A proline on a short helix of the Mss4-like protein from Marasmiineae offers a partner two things at once: a nonpolar ring to rest against and a backbone carbonyl to accept a hydrogen bond. The partner here is a nanobody of 122 residues. All structures and binding outcomes described come from computation, not measurement.

Target sequence: MPHKGSCLCGETTIELESTHADQIVCHCTDCRQTSGSAFSTNVLAPKKGVTIKGPVKEYKITAASGNTVTRVFCSNCGSAISHLAAPFGDAQAIQTGNFADFAKIPINTELFVKDRWSGLTPIAHAAQVQAMP

Starting nanobody: QVQLQESGGGLVQPGGSLRLSCAASGFTFSDYYMYWVRQAPEKGLEWVSTIREDGSSAYYKDSVKGRFTVSRDNAKNTLYLQMNSLKPEDAAQYYCARDIKGKYPIFALAYRGQGTQVTVSS

This is the structural model for those sequences.
């Protein structure tokens, strides 16, 4: 079932042809800063099934691990759209906050739980991964 | 249940070669992407390589491209890392790792072995 999403201003649209039955939370600092929140919510989707249309800009940063991470955001409104890194191979991470239907899709994994803010509790039934990527 | 056991580390001179192995058990090896990661003293874990479940595609950290080759033998449940033209900066504890998910990995490396030490000295 395809997923359709859009940024805050509506000018950048995202379509996923892949079907996702779960999604991930990442607590790492980069995800917090790019989302403006305590964490990000993502799926890793095959690149060939992802269509992003509209005004986007990229920001490249070298993570502490030495990997270059490319962050994609709407150039008009700033909404975080996706990010790419070589460890993902031919997939990219898609920010699910831009998709209304992900509100009903469960979170099955939390990443970088060492960085979870003290005011948050673990999500029930989600796998807890301390660090890496 | 999931077990990963790395071997093949050692001491080599700059420009030398090593071949690391990772024996896997306790899961269906051919269903999972596998990864090599490494950790140098006073540094965090660093991604080195990714290989698809069937071995059809492999991906590498930029600084090791052309020098390192990841491969797998699904009949023997073994992952390999051939390291050529080794440099002092490659010295680290090397770990093989498995994603928490099978077919659609999320780069959540919940399982890794004890590691094997690679030392490069002039």
């Amino acid at each position: 079932m395809p997923h359709k999403g859009s940024c805050l201003c509506g000018e950048t649209t995202i379509e996923l042809e892949s079907t996702h039955a779960d999604q991930i939370v990442c607590h790492c600092t980069d995800c917090r800063q790019t989302s403006g929140s305590a964490f990000s919510t993502n799926v890793l989707a095959p690149k060939k099934g992802v269509t992003i249309k509209g005004p986007v800009k990229e920001y490249k940063i070298t993570a502490a691990s030495g990997n270059t991470v490319t962050r994609v955001f709407c150039s008009n409104c700033g909404s975080a759209i996706s990010h790419l890194a070589a460890p993902f191979g031919d997939a990219q991470a898609i920010q699910t906050g831009n998709f209304a239907d992900f509100a009903k899709i469960p979170i099955n994994t939390e990443l970088f739980v060492k960085d979870r803010w003290s005011g948050l509790t673990p999500i029930a039934h989600a796998a807890q991964v301390q660090a890496m990527p | 249940q999931v077990q990963l056991q790395e071997s093949g580390g050692g001491l080599v001179q700059p420009g030398g070669s090593l071949r690391l192995s990772c024996a896997a058990s306790g899961f269906t090896f051919s269903d999972y992407y596998m990864y090599w990661v490494r950790q140098a003293p006073e540094k965090g874990l660093e991604w080195v390589s990714t290989i698809r479940e069937d071995g059809s595609s492999a991906y590498y950290k930029d600084s090791v491209k052309g020098r390192f080759t990841v491969s797998r033998d699904n009949a023997k449940n073994t992952l390999y890392l051939q390291m050529n033209s080794l440099k002092p900066e490659d010295a680290a504890q090397y770990y093989c790792a498995r994603d928490i998910k099978g077919k659609y990995p999320i780069f959540a490396l919940a399982y890794r072995g004890q590691g094997t030490q690679v030392t490069v000295s002039s």

Residues are numbered sequentially along each chain, not by an antibody scheme. At the start, the target's proline, P87, touches binder W47 and F107 and accepts a backbone hydrogen bond from binder T50. Nearby, binder Y59 covers target G89 and D90. From CDR3, I106 meets target I24 and T109, and K101 pairs with target D22. Each variant is built on the current lead, initially this starting design.

For predicted binding to the target, Y59K with P105F is strongly detrimental. In the lead, Y59 of CDR2 lies against target G89 and hydrogen-bonds to D90, while P105 of CDR3 only grazes target L44. The variant has no reliable pose, so neither mutation can be blamed alone.

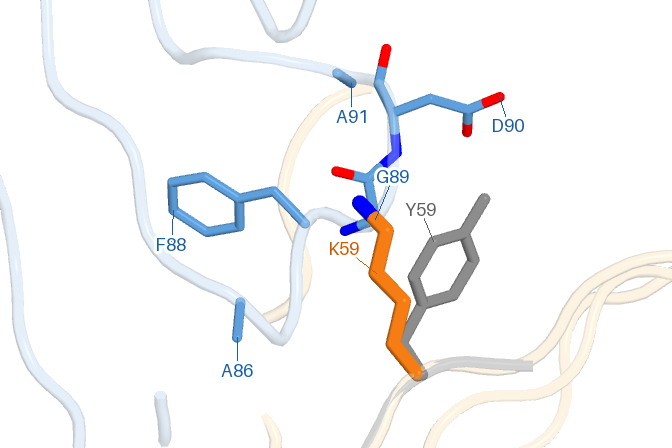
Y59K is laid onto the earlier pose near target G89 and D90, with the old side chain gray, the new one orange and target residues blue. In every panel, a dashed line is a polar contact in that particular model; some don't hold up in repeat predictions, and the text doesn't count them.

The Y59L and F107L variant is set against the current lead, and its modelled binding is far inferior. Two aromatic rings go at once, one from target G89 and D90, the other from target P87, F88 and P133. Leucine may be a poor substitute for these flat surfaces, but no dependable pose emerges to show it.

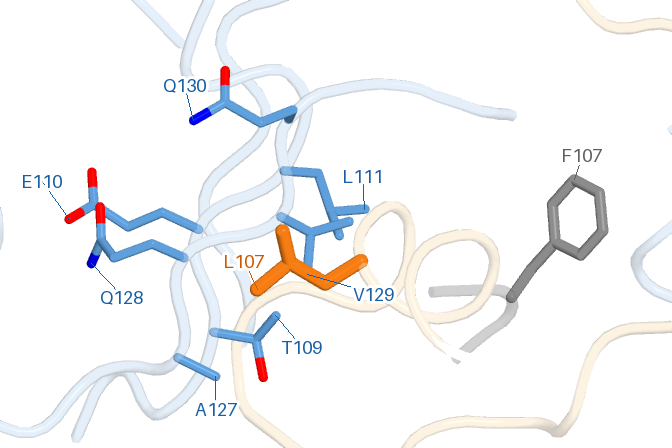
F107L is superimposed on the earlier pose, with target T109 to L111 and A127 to Q130 drawn.

The prediction for F107M with A108I places it below the current lead. Methionine keeps target P87 and F88 and trades P133 for M132. Isoleucine presses on target T109, L111 and V129, which alanine hardly reaches. The added contact brings no net gain, and the source of the loss is unclear.

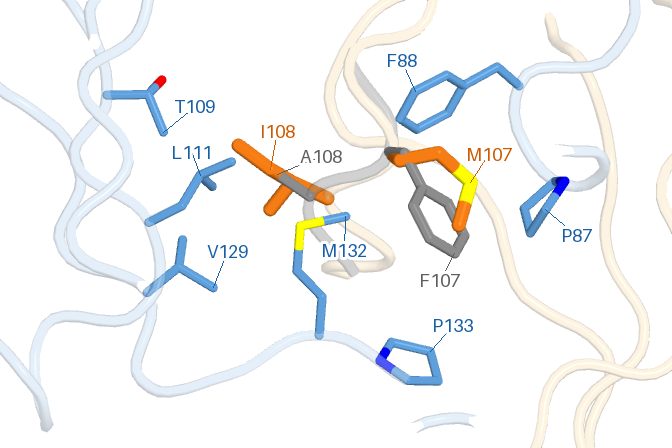
F107M and A108I appear among target P87, F88, T109, L111, V129 and M132.

The Y59R variant is predicted to leave this binder much less able to bind the target. Arginine might seem a natural partner for target D90, yet no trustworthy pose remains. This single mutation suggests that the tyrosine's fit over target G89 and D90 matters more than a complementary charge.

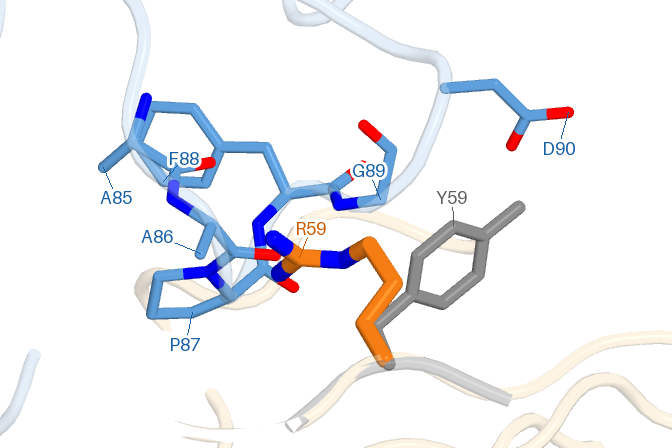
Y59R is placed on the earlier pose beside target A85 to D90.

T50M with F107W appears to impair computed binding severely. Methionine cannot make the threonine's hydrogen bond to target P87, and tryptophan leaves P87 and F88 to sit on target M132 and P133. The pose shifts: binder Y104 and L109 gain target L44 and V129, respectively, while binder K101 loses target D22 and binder I106 loses target T109. Larger side chains may be hard to accommodate around the proline.

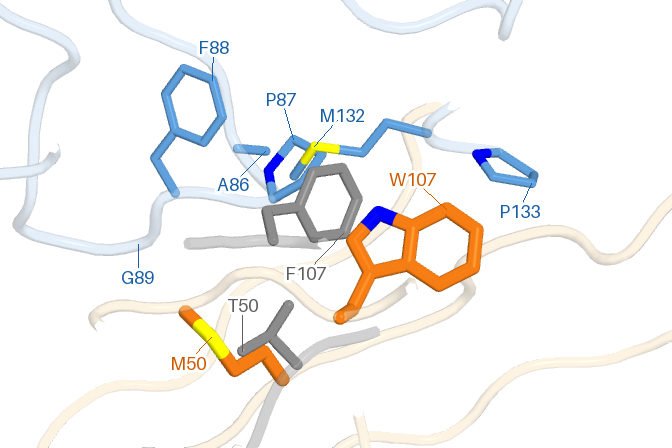
T50M and F107W are shown with target A86 to G89, M132 and P133.

For predicted binding, K101S is neutral. The salt bridge to target D22 disappears and serine makes no lasting contact, so that ion pair probably contributes little, as is common where water competes for both charges. The starting design remains the lead.

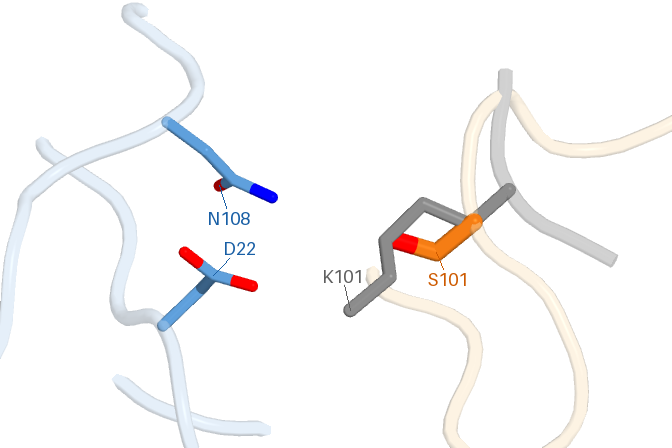
K101S is shown near target D22 and N108.

Set against the current lead, the G102P variant is superior in modelled binding. Neither residue steadily touches the target, but binder I106 gains contact with target L44. Proline restricts a backbone that glycine leaves flexible, and may hold CDR3 in a useful shape. G102P is carried forward.

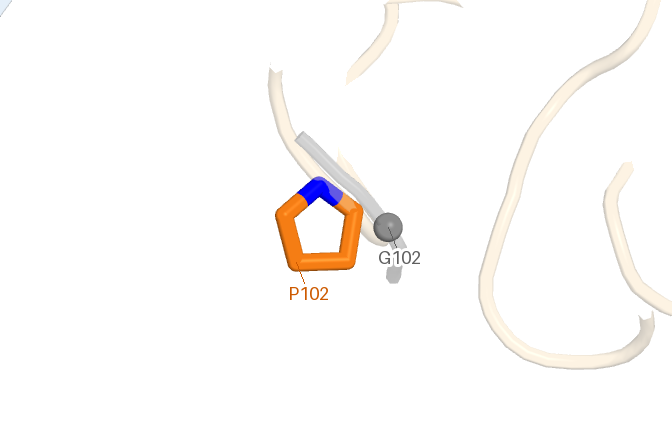
G102P is shown with no target residue close enough to draw.

The calculation places F107M level with the current lead, which keeps phenylalanine. Both side chains rest on target P87, F88 and M132, so a flexible nonpolar chain can apparently replace the ring. This casts suspicion on A108I in the earlier pair, although the lead has since changed.

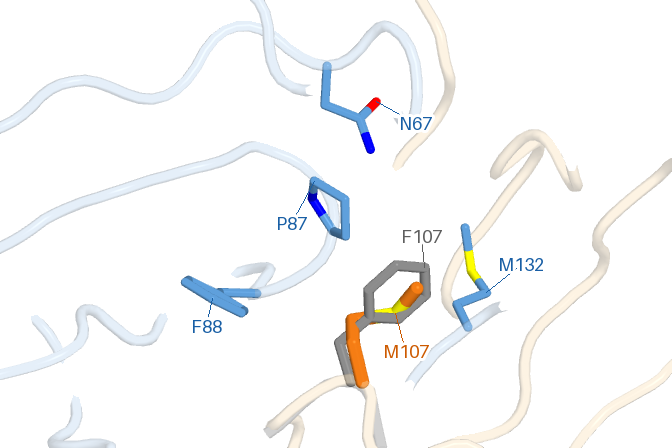
F107M is shown among target N67, P87, F88 and M132.

The T50F and F107L variant is expected to be far less able to bind the target. It removes the hydroxyl that bonds to target P87 and shortens the side chain covering P87, F88 and M132. Without a credible pose, the two effects cannot be separated.

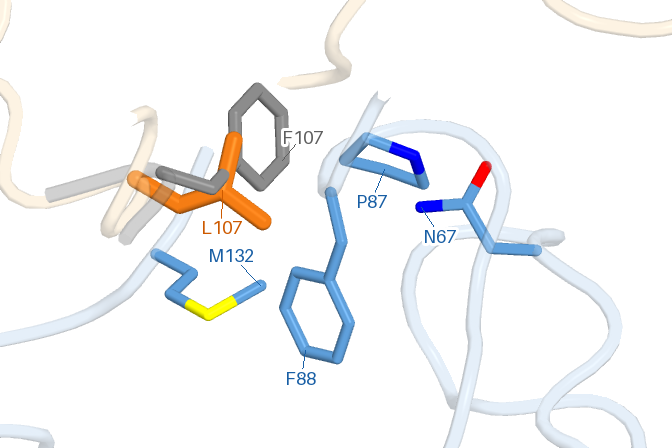
F107L is shown with target N67, P87, F88 and M132.

D31E appears to improve predicted binding. This CDR1 position has no steady target contact with either acid, although binder framework residue L45 now meets target M132. The contacts do not explain how one extra methylene helps. D31E joins G102P in the lead.

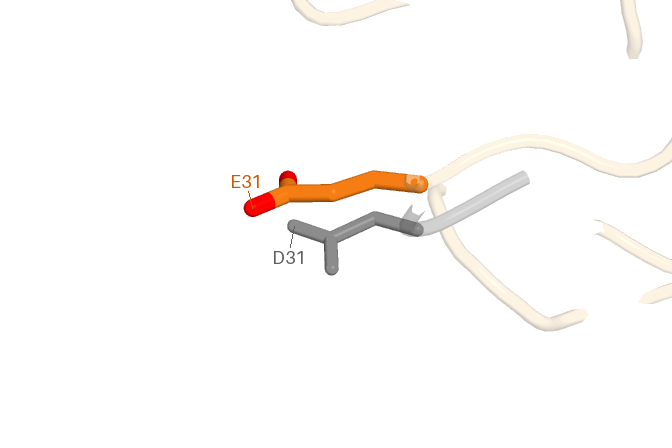
D31E is shown without any target residue in drawing range.

For computed binding, Y104N is strongly detrimental. In the current lead this CDR3 tyrosine lies against target I24 and L44 and hydrogen-bonds to the L44 backbone, whereas asparagine holds no steady contact. Binder P105 also loses target F88, and binder I106 exchanges target L44 for T109. A small polar group seems ill suited to this hydrophobic patch.

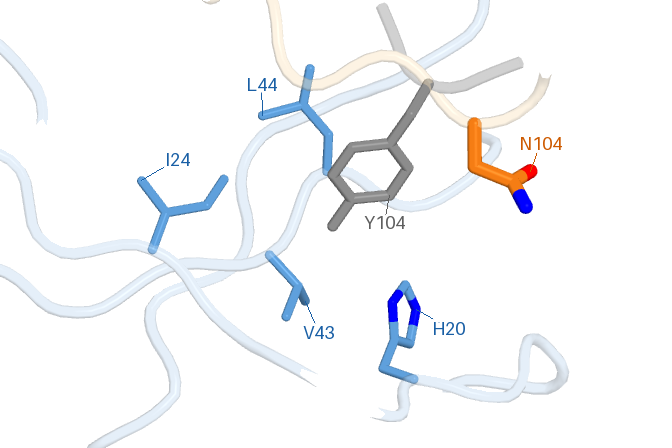
Y104N is shown beside target H20, I24, V43 and L44.

The Y59W and Y104V variant is compared with the current lead, and its predicted binding is superior. Tryptophan keeps an aromatic face on target G89 and D90, and D90 gains a hydrogen bond from binder Y33 and a salt bridge from binder R52. Valine gives up target I24 and the backbone bond but, unlike asparagine, stays on L44, which may be the contact that matters. Both mutations are carried forward, and neither can take the credit alone.

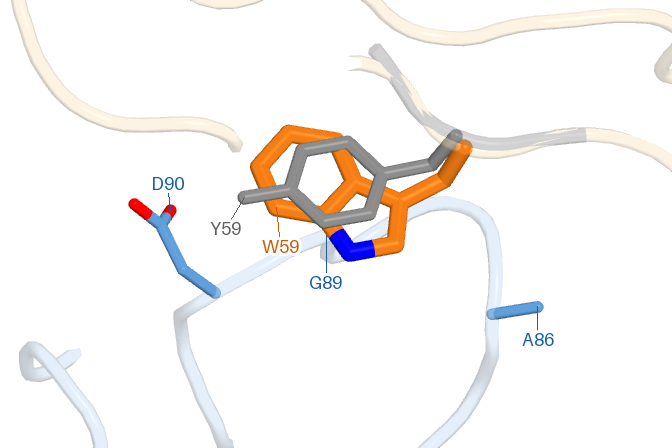
Y59W is shown with target A86, G89 and D90.

Modelling places I100Y below the current lead. The CDR3 isoleucine only brushes target T109 and A127, while tyrosine settles against A127 alone. The contacts give no clear cause, though the ring may be too bulky here.

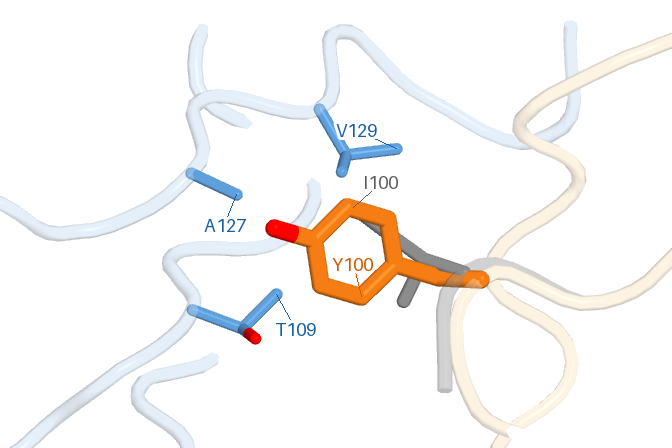
I100Y is shown near target T109, A127 and V129.

The P105Y variant is predicted to leave the nanobody much less able to bind. Proline fits against target F88 and A91, whereas tyrosine goes to target L44 instead. The loss plausibly reflects both the vacated surface and the release of a backbone constraint in CDR3.

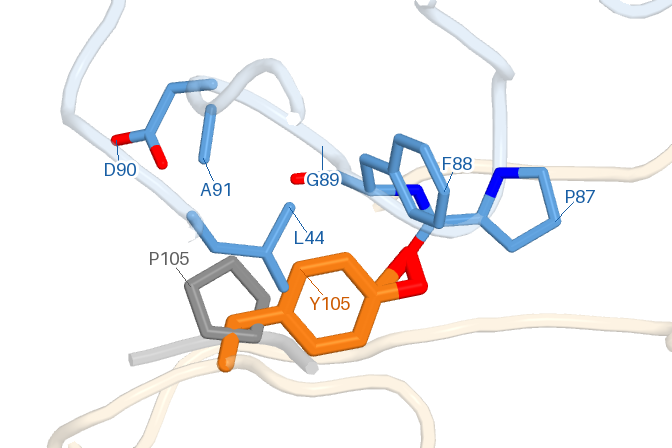
P105Y is shown with target L44 and P87 to A91.

T50A appears to impair modelled binding. Alanine loses the hydrogen bond to target P87 and scarcely reaches it. Binder Y35 takes up packing and a backbone bond there, but binder Y33 switches to the backbone of target D90, and binder P105 loses target A91. The rearrangement seems to compensate incompletely at best.

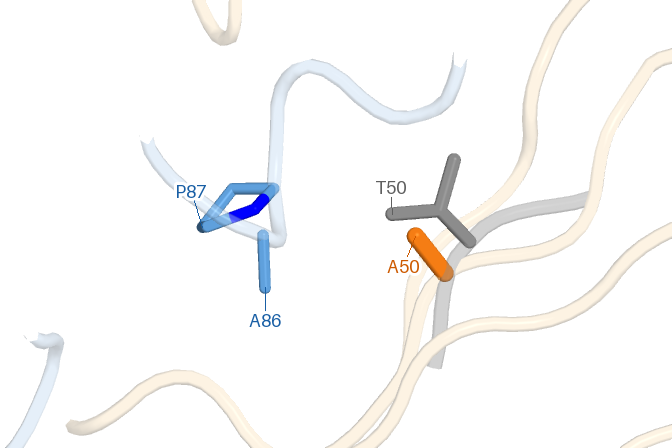
T50A is shown beside target A86 and P87.

For predicted binding, W59L is highly detrimental. Leucine retains target G89 but not D90. Binder Y33 and R52 lose their bonds to D90 and binder T50 its bond to target P87, while binder W47 gains only a contact with target N67. The broad ring therefore seems to support the polar network around it.

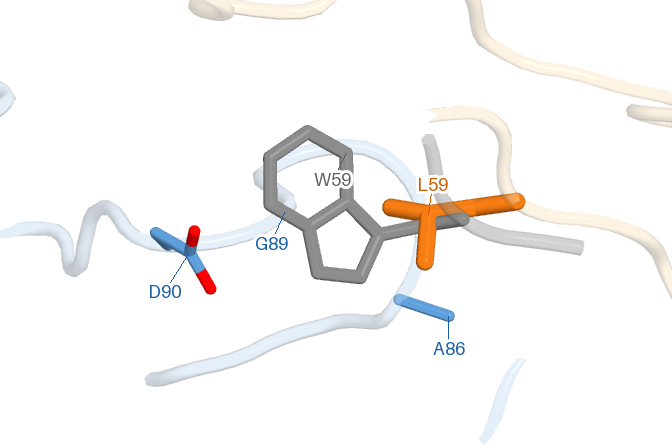
W59L is shown with target A86, G89 and D90.

Set against the current lead, the I100L variant is indistinguishable in computed binding. Leucine sits more closely on target T109 and A127, and binder W47 picks up target N67. The extra contact apparently adds little, and isoleucine stays.

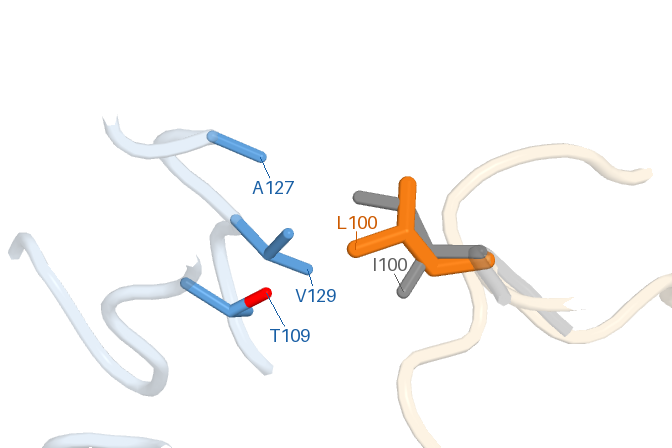
I100L is shown near target T109, A127 and V129.

The prediction places T50I below the current lead. Isoleucine branches like threonine and rests on target P87, but cannot hydrogen-bond to its backbone. Together with T50A, this points to the hydroxyl as the useful feature.

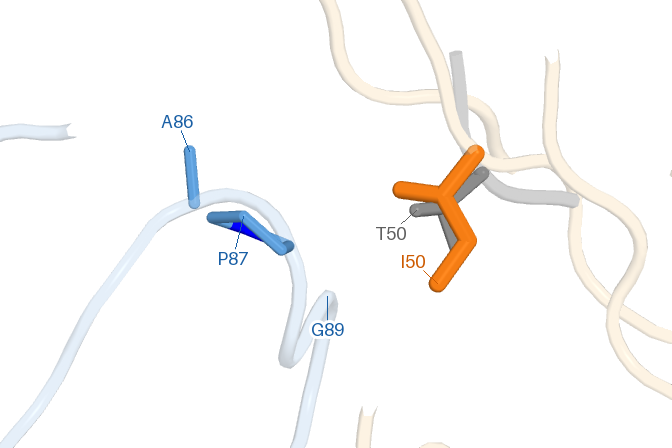
T50I is shown beside target A86, P87 and G89.

The best design overall carries D31E, Y59W, G102P and Y104V. It is predicted to bind far better than the start, and its interface is modelled with confidence.

Final nanobody: QVQLQESGGGLVQPGGSLRLSCAASGFTFSEYYMYWVRQAPEKGLEWVSTIREDGSSAWYKDSVKGRFTVSRDNAKNTLYLQMNSLKPEDAAQYYCARDIKPKVPIFALAYRGQGTQVTVSS

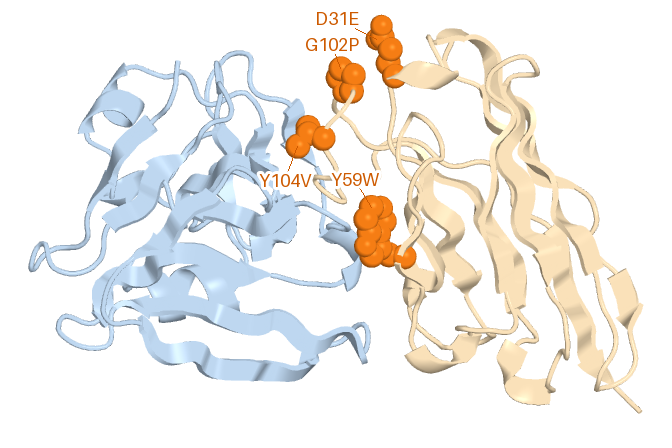
The final complex has the target in pale blue and the binder in pale orange, with side chains that differ from the start as orange spheres.

The predictions favor a binder that closely fits the target's stretch from A86 to A91. Target P87 calls for a small hydrogen-bond donor at binder position 50, flanked by W47 and by phenylalanine or methionine at 107. Target G89 and D90 call for an aromatic ring at binder position 59, with binder Y33 and R52 engaging the acid in the best design. In CDR3, the models favor proline at 102 and 105 and a side chain at 104 that keeps nonpolar contact with target L44. Glutamate at binder position 31 helps for unclear reasons, while the salt bridge from binder K101 appears dispensable. The models disfavor leucine or arginine at 59, loss of the hydroxyl at 50, asparagine at 104 and tyrosine at 100 or 105, and they show no reward for the side chains tried that add packing around target T109, A127 and V129.